Designing a nanobody against molybdopterin-guanine dinucleotide biosynthesis protein A

The target is molybdopterin-guanine dinucleotide biosynthesis protein A from Nitrosomonadales: MRATTNTEQNQAAGIIPWRVLKVNALPVFQLSVQFIDGTEGIVDMAAFLRRDCGIFESLRDAGMFSTAHIENGAVTWENGLDLAPDRMYDELQNAEVYVVR

The starting binder is a 126-residue nanobody: QVQLQESGGGLVQAGGSLRLSCAASGSIENYLTMGWYRQAPGKEREFVAGINTLGDTQYADSVKGRFTISRDNAKNTVYLQMNSLKPEDTAVYYCAVVEPLGRRRRRRSQLVEQYWGQGTQVTVSS

Modelled complex:
Amino acid sequence: MRATTNTEQNQAAGIIPWRVLKVNALPVFQLSVQFIDGTEGIVDMAAFLRRDCGIFESLRDAGMFSTAHIENGAVTWENGLDLAPDRMYDELQNAEVYVVR
Amino acid sequence: QVQLQESGGGLVQAGGSLRLSCAASGSIENYLTMGWYRQAPGKEREFVAGINTLGDTQYADSVKGRFTISRDNAKNTVYLQMNSLKPEDTAVYYCAVVEPLGRRRRRRSQLVEQYWGQGTQVTVSS
Repeated sequence: MRATTNTEQNQAAGIIPWRVLKVNALPVFQLSVQFIDGTEGIVDMAAFLRRDCGIFESLRDAGMFSTAHIENGAVTWENGLDLAPDRMYDELQNAEVYVVR
Repeated sequence: QVQLQESGGGLVQAGGSLRLSCAASGSIENYLTMGWYRQAPGKEREFVAGINTLGDTQYADSVKGRFTISRDNAKNTVYLQMNSLKPEDTAVYYCAVVEPLGRRRRRRSQLVEQYWGQGTQVTVSS
């Protein structure tokens, strides 16, 4: 139950809920993610990577994309790129799949 | 619940071509992606190519430019056209489907179900 601009009950207790616990790379530029509060979902990066995506273009390489892992509660790749987990968490509150645009 | 039927493997000389097919049947409303993996003797299974329902594709670097994945949505069938084959392409090729699990079907943080075919042998002689 959410009643404020806080992302959930965790902020009321000083807990940061958008810390990612696990990630797995899935085919066609998708990620399965699990947050420390048990929130889970799919992050679909295919559309984002198809267009001009700047420094993220290196992730079009399937080998590099498959290096996704967790550092400091965020999805990170071997080349040092990462994704902000708070946006991902917020989107997955309202959908089982977050399509990155 | 999803059944995968593969075909098209065989023996071919280097530089030749093969086309693999994989037909999916069963409860298939929620397919997320279809694709191919391969496993050579003594090696781990590796991703080859995948395609989603919107037609976006992904290829392993080792096959990019030589292999083309496509799908027929009406038949729930995925194809792998393999051109310019090399001996290092020799492997058992497995069709795979990834289905997202809705919250009502989810168990123990399992977000997807992955289904595998039985595999088809591709052998490329030099």

Residues are numbered sequentially along each chain, not by an antibody scheme. The site on the target includes a hydrophobic stretch from Leu26 to Phe29, a helix bearing Ala46 and Arg50, and a more polar region containing Gln34, Glu40 and Glu96. Of the nanobody's three binding loops, CDR1 and CDR2 gather around target Val28, with CDR2 also reaching the helix, while CDR3 extends from the hydrophobic stretch to the polar region.

All structures and binding effects here are computed, and none is measured in an experiment. Each round makes one edit to the template, meaning the best design so far.

1. What happens when Leu54 in CDR2 changes to Ala? The edit is predicted to be beneficial, and Ala54 enters the template. Neither side chain keeps a steady contact with the target, so the contacts do not explain the gain.

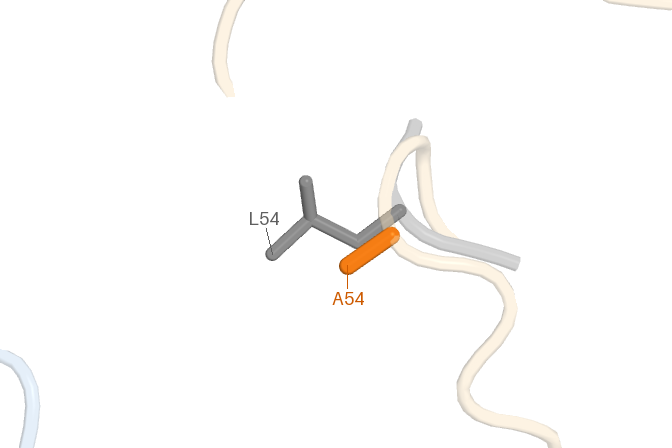
Leu54 to Ala, with the old side chain gray and the new one orange; target residues, blue in these close-ups, are too distant to appear here. Dashes in these pictures mark polar contacts in a single prediction; the discussion ignores those that don't recur across predictions.

2. How does Arg107 to Gly in CDR3 fare? It is predicted to diminish binding, so Arg107 stays. Neither residue engages the target steadily. Elsewhere, binder Phe47 gains packing against target Pro27, and binder Arg103 gains a hydrogen bond to the backbone of target Leu92. These additions do not account for a worse result, though glycine may make the long loop too flexible.

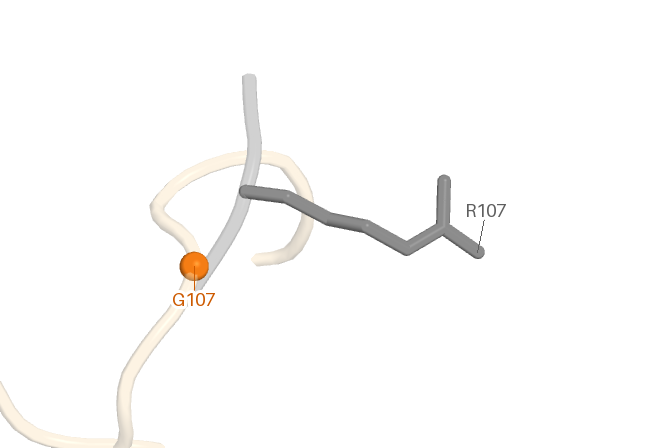
Arg107 to Gly, with the old binder laid onto the new pose and no target residue near enough to draw.

3. What follows from Asp56 to Leu in CDR2? The edit is predicted to be severely damaging and is dropped. Asp56 rests against target Ala46 and forms a salt bridge with target Arg50, whereas the leucine variant cannot be placed on the target with confidence. Leucine has a similar branched shape but no charge, which suggests that pairing with the arginine helps anchor this loop.

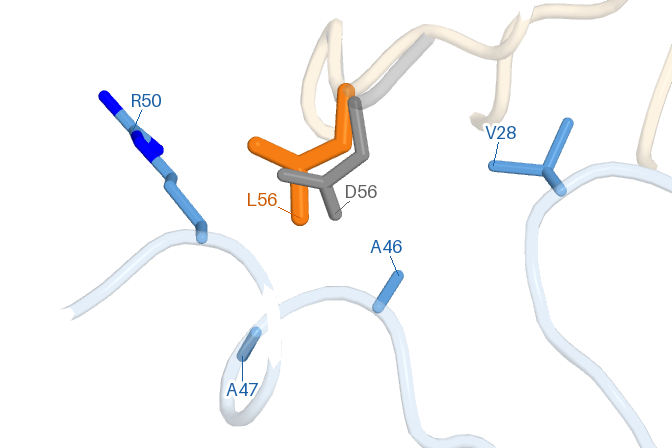
Asp56 to Leu, beside target Val28, Ala46, Ala47 and Arg50.

4. What does Gln58 to Ser in CDR2 do? By the model, the variant is less likely to bind, and the template keeps Gln58. Glutamine hydrogen-bonds to the backbone of target Val28 and lies against target Val28, Phe29 and Ala62. Serine still meets the valine and phenylalanine but loses the hydrogen bond and the alanine contact, probably because it is too short to reach.

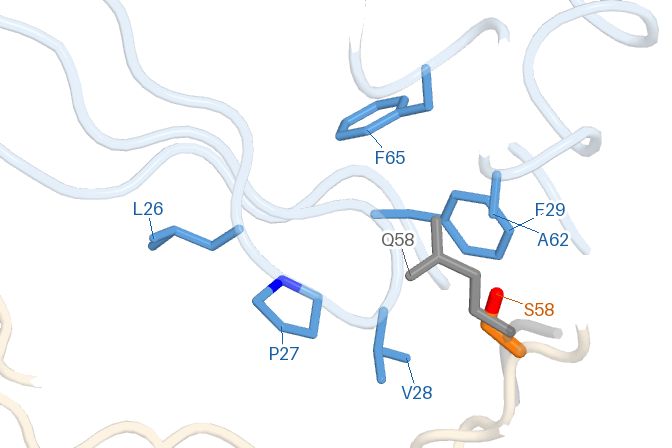
Gln58 to Ser, among target residues including Val28, Phe29 and Ala62.

5. How does the design respond to Leu111 to Phe in CDR3? The change is predicted to be deleterious, so Leu111 remains. Leucine fits against target Ser32, Glu40 and Gly41. Phenylalanine loses the glycine contact, and nearby binder Ser109 loses its hydrogen bond to target Gln34. The larger, rigid ring may sit less snugly on this strand surface and shift the neighbouring part of the loop.

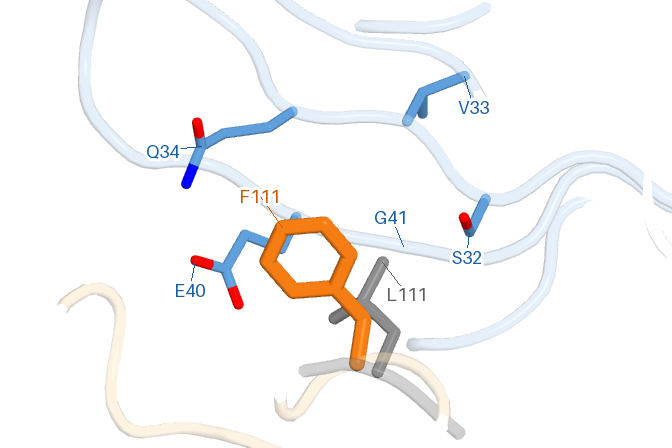
Leu111 to Phe, with target Ser32, Val33, Gln34, Glu40 and Gly41.

6. What is the effect of Gln58 to Glu in CDR2? It is predicted to diminish binding sharply and is not kept. Gln58 has its hydrogen bond to the target Val28 backbone and its surrounding packing, but the variant yields no reliable pose to compare. Glutamate is nearly the same size, so the likely cost is a negative charge against a largely nonpolar patch, perhaps along with the loss of the amide's hydrogen-bond donor.

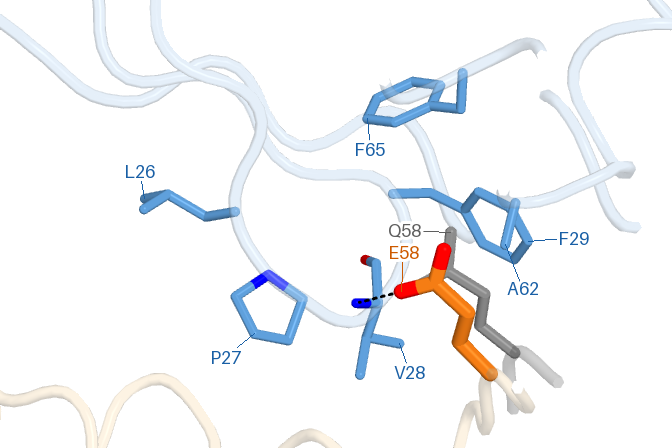
Gln58 to Glu, with target Leu26 through Phe29, Ala62 and Phe65.

7. What comes of Arg106 to Asp in CDR3? This charge reversal is predicted to be damaging, and Arg106 is retained. In the template, the arginine leans on target Glu40 and forms salt bridges with target Glu40 and Glu96. Aspartate holds no steady contact, and the hydrogen bond from binder Ser109 to target Gln34 also disappears. The acidic patch plausibly attracts a positive side chain and repels a negative one.

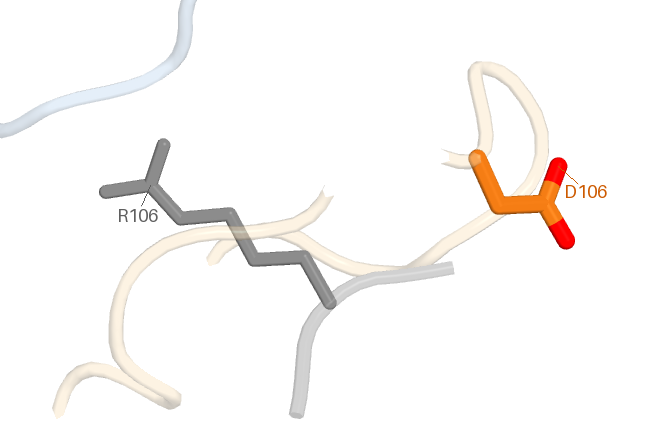
Arg106 to Asp, with the old binder laid onto the new pose and no target residue close enough to show.

8. How does Asn52 to Ser in CDR2 turn out? It is predicted to boost binding, and Ser52 joins Ala54 in the template. Both asparagine and serine sit against target Val28, while binder Leu32 in CDR1 gains a contact with target Gln30. The smaller side chain may let the neighbouring loop settle closer to the target.

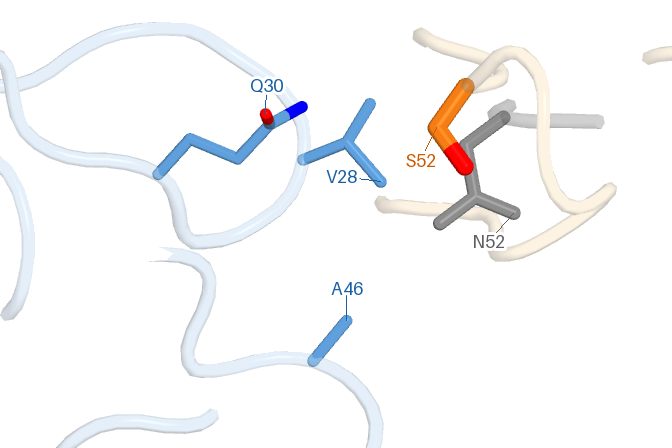
Asn52 to Ser, near target Val28, Gln30 and Ala46.

9. What happens with Gly50 to Ser in CDR2? The model makes this variant far less likely to bind, so Gly50 stays. Glycine only grazes target Val28, and with serine no dependable bound arrangement emerges. There may be no room for a side chain here, or the backbone may need glycine's freedom. A residue with little contact can still be hard to replace.

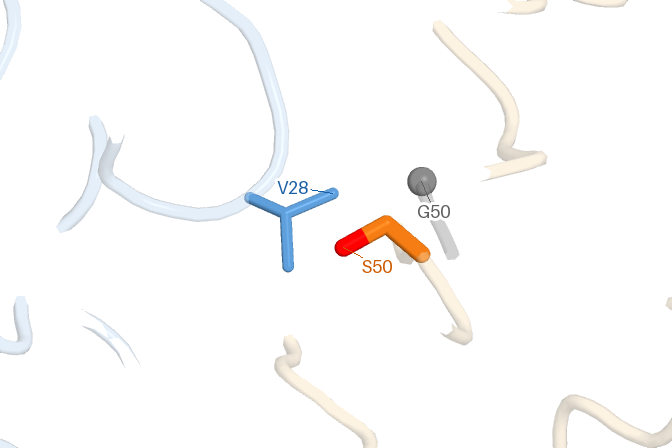
Gly50 to Ser, next to target Val28.

10. What does Pro100 to Leu in CDR3 bring? The edit is predicted to be advantageous, and Leu100 is carried forward with Ser52 and Ala54. Proline has no lasting contact with the target, but leucine packs against target Ile42, and binder Leu111 now reaches that residue too. A small hydrophobic cluster is the likely benefit, although releasing proline's backbone constraint could also contribute.

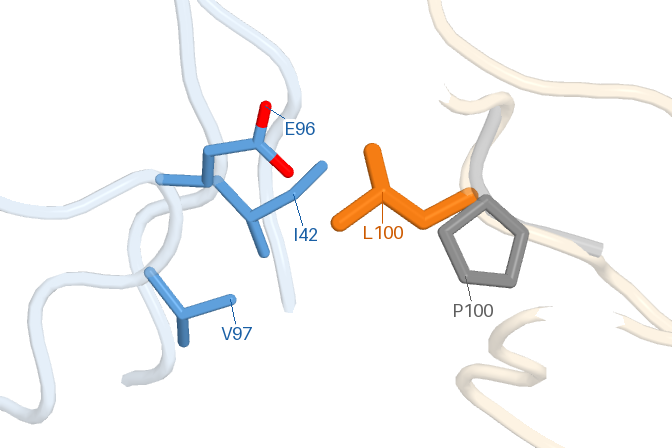
Pro100 to Leu, with target Ile42, Glu96 and Val97.

11. How does Leu32 to Phe in CDR1 compare with the template? It is predicted to be deleterious and is set aside. Leu32 now touches target Ile42, while phenylalanine finds no steady partner, and binder Thr33 loses its packing against target Pro27. Binder Tyr31 gains packing with target Gln30 and hydrogen bonds to target Gln30 and Asp44. The bulky ring seems to rearrange the loop at a cost that these new contacts do not repay.

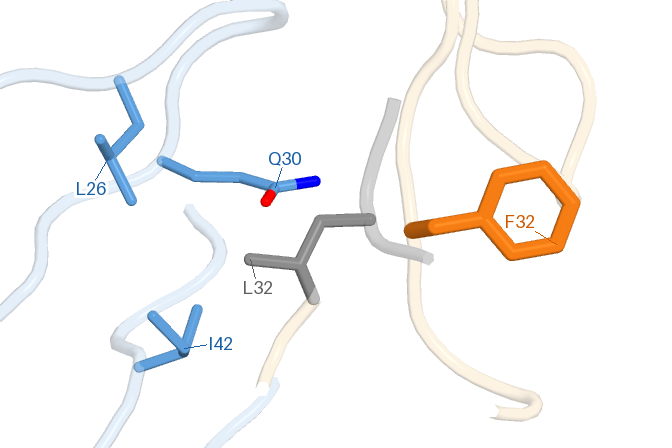
Leu32 to Phe, beside target Leu26, Gln30 and Ile42.

12. What does Gln58 to Glu do now that the template carries Ser52 and Leu100? It is again predicted to diminish binding, though less severely than in round 6, and Gln58 remains. This time glutamate keeps a hydrogen bond to the target Val28 backbone and the packing against target Val28 and Phe29, but loses glutamine's contact with target Ala62. The improved template may hold the pose together despite a charge that still suits this patch poorly.

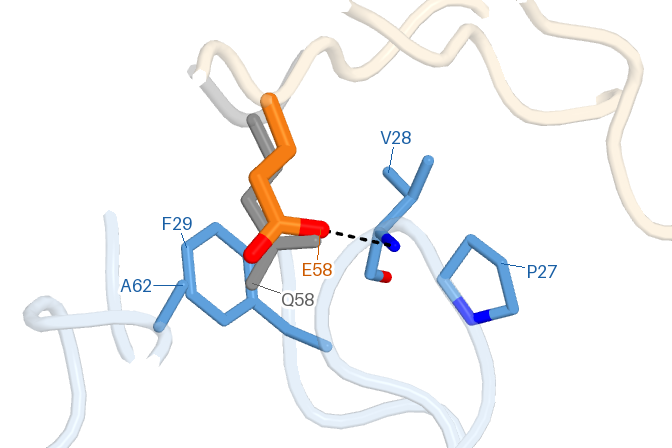
Gln58 to Glu, with target Pro27, Val28, Phe29 and Ala62.

13. What results from Ile51 to Leu in CDR2? The swap is predicted to be neutral, and the template keeps Ile51. Either side chain merely brushes target Val28. With size and hydrophobicity conserved, the interface probably sees little difference.

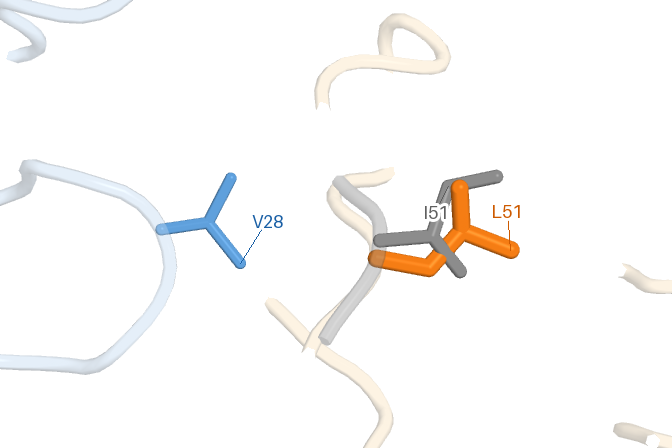
Ile51 to Leu, near target Val28.

14. How does Leu32 to Asp in CDR1 fare? It is predicted to be tolerated, with no clear gain, so Leu32 stays. Aspartate gives up the contact with target Ile42 and makes no steady replacement. Binder Thr33 also loses its packing with target Pro27, as does binder Ser52 with target Val28. The contacts do not explain why this costs so little. Since round 11 shares the Ile42 and Pro27 losses on the target, phenylalanine's bulk is a likelier cause of that setback than those missing contacts.

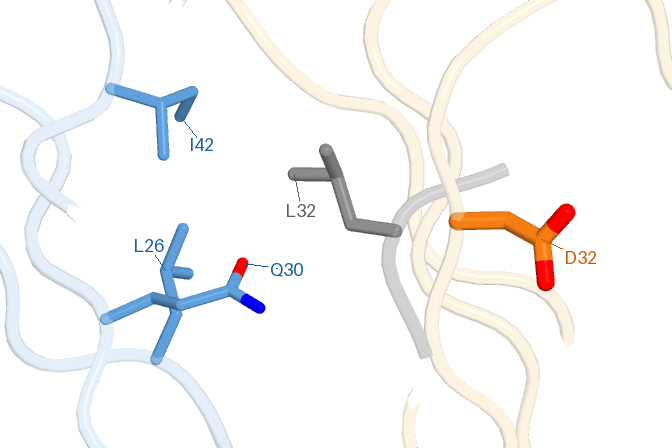
Leu32 to Asp, with target Leu26, Gln30 and Ile42.

15. What is the effect of Thr33 to Asp in CDR1? The edit is predicted to be strongly deleterious and is discarded. Threonine lies against target Pro27 and Val28, and the aspartate variant has no trustworthy placement. A carboxylate pressed against these nonpolar residues would probably have to shed water without gaining a partner for its charge.

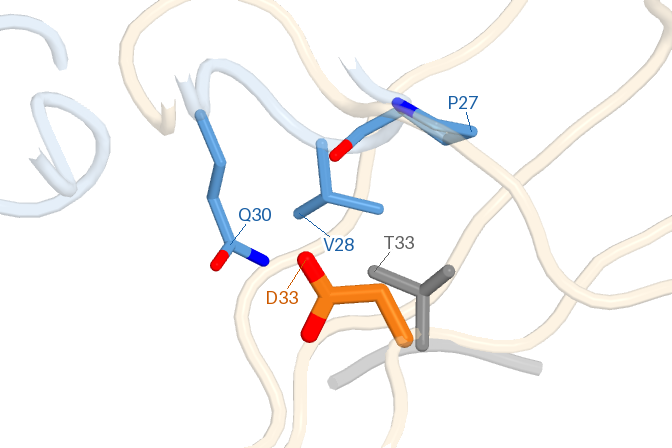
Thr33 to Asp, with the variant laid onto the earlier design's pose beside target Pro27, Val28 and Gln30.

16. What follows from Arg106 to Lys in CDR3? By the model, the variant is about as likely to bind as the template, which keeps Arg106. Lysine preserves the salt bridge with target Glu40 and adds packing against it, while binder Val98 picks up a contact with target Leu26. Together with round 7, this suggests that positive charge matters more here than arginine's particular shape.

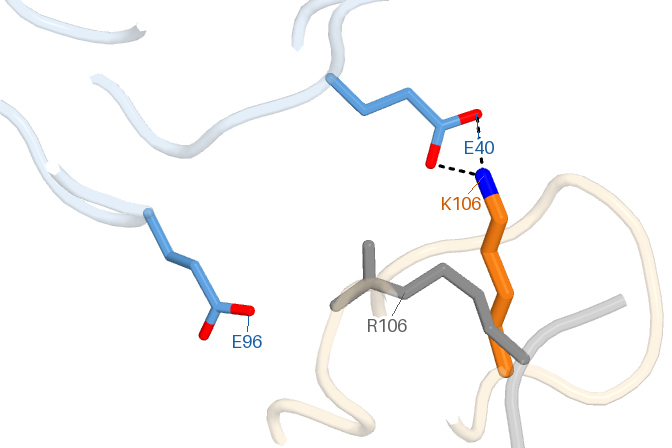
Arg106 to Lys, with target Glu40 and Glu96.

17. How does the design respond to Thr33 to Ser in CDR1? The change is predicted to be beneficial, and Ser33 enters the template. Lacking threonine's methyl group, serine only skims target Pro27 and Val28 instead of packing against them. Meanwhile, the backbone of binder Leu32 gains a hydrogen bond to target Gln30, and binder Ser109 regains one to target Gln34. A smaller residue that remains uncharged, unlike the aspartate of round 15, may let the binder seat itself better for these bonds.

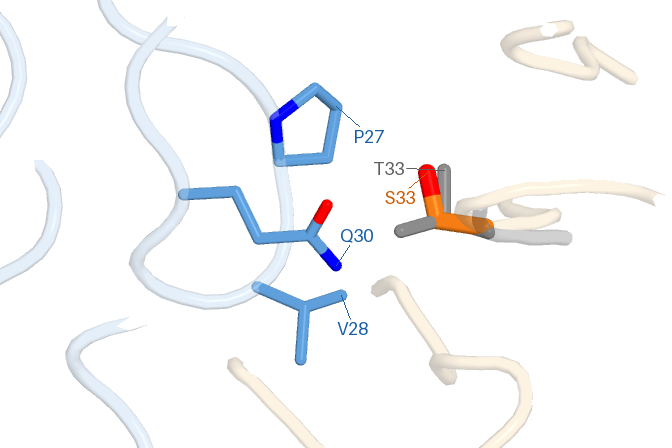
Thr33 to Ser, beside target Pro27, Val28 and Gln30.

18. What comes of Thr57 to Ile in CDR2? It is predicted to be neutral, and Thr57 is retained. Both residues make only glancing contact with target Val28 and Phe29, so the added hydrophobic surface apparently goes unused. Binder Asp56 also comes close to the like-charged target Asp44, with no evident net penalty.

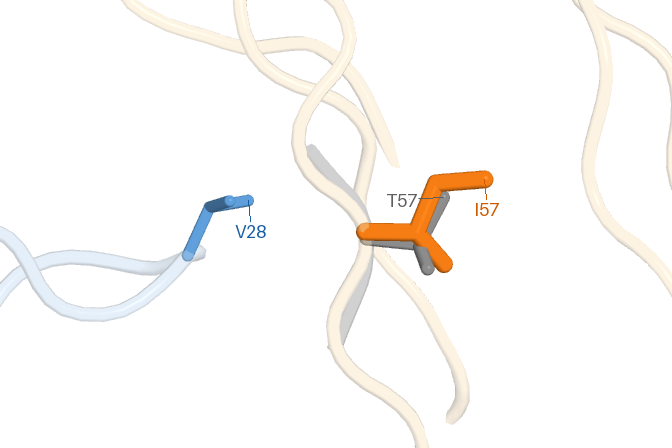
Thr57 to Ile, next to target Val28.

The best design overall is the template from round 17, which combines Thr33 to Ser, Asn52 to Ser, Leu54 to Ala and Pro100 to Leu. By the model, it is far more likely to bind than the starting nanobody, and its interface is predicted with confidence.

Its sequence is: QVQLQESGGGLVQAGGSLRLSCAASGSIENYLSMGWYRQAPGKEREFVAGISTAGDTQYADSVKGRFTISRDNAKNTVYLQMNSLKPEDTAVYYCAVVELLGRRRRRRSQLVEQYWGQGTQVTVSS

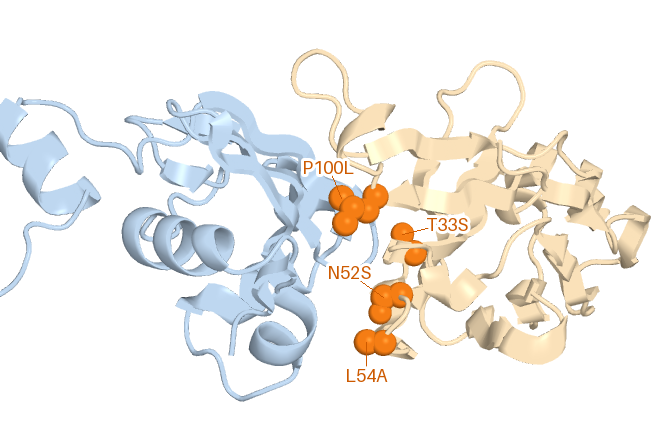
The whole final complex, with the target pale blue, the binder pale orange and the side chains that differ from the start shown as orange spheres.

The predictions favor a binder anchored through CDR2, with an acidic Asp56 facing target Arg50 and a long, neutral Gln58 reaching the backbone of target Val28 while lying along the hydrophobic patch. Around that valine, they favor small, uncharged binder residues: Ser33, Gly50 and Ser52. Binder Ala54 and Arg107 are also preferred to the alternatives compared, for reasons the contacts leave open.

In CDR3, the predictions favor leucines at 100 and 111 against target Ile42, and a positive side chain at 106, either arginine or lysine, facing target Glu40. The modelled interface also pairs binder Arg103 with target Glu96, binder Ser109 with target Gln34, and binder Val98 and Val112 with target Pro27 and Leu26 respectively, although no edit tests those positions directly.

The changes predicted to cost most are a hydrophobic replacement for binder Asp56, a negative charge at binder position 33 or 58, and even a small side chain at 50. The predictions also argue against phenylalanine at 32 or 111, a short side chain at 58, an acid at 106 and glycine at 107. Overall, they favor complementary charges at the target's charged patches and neutral, closely fitting side chains over its hydrophobic surface.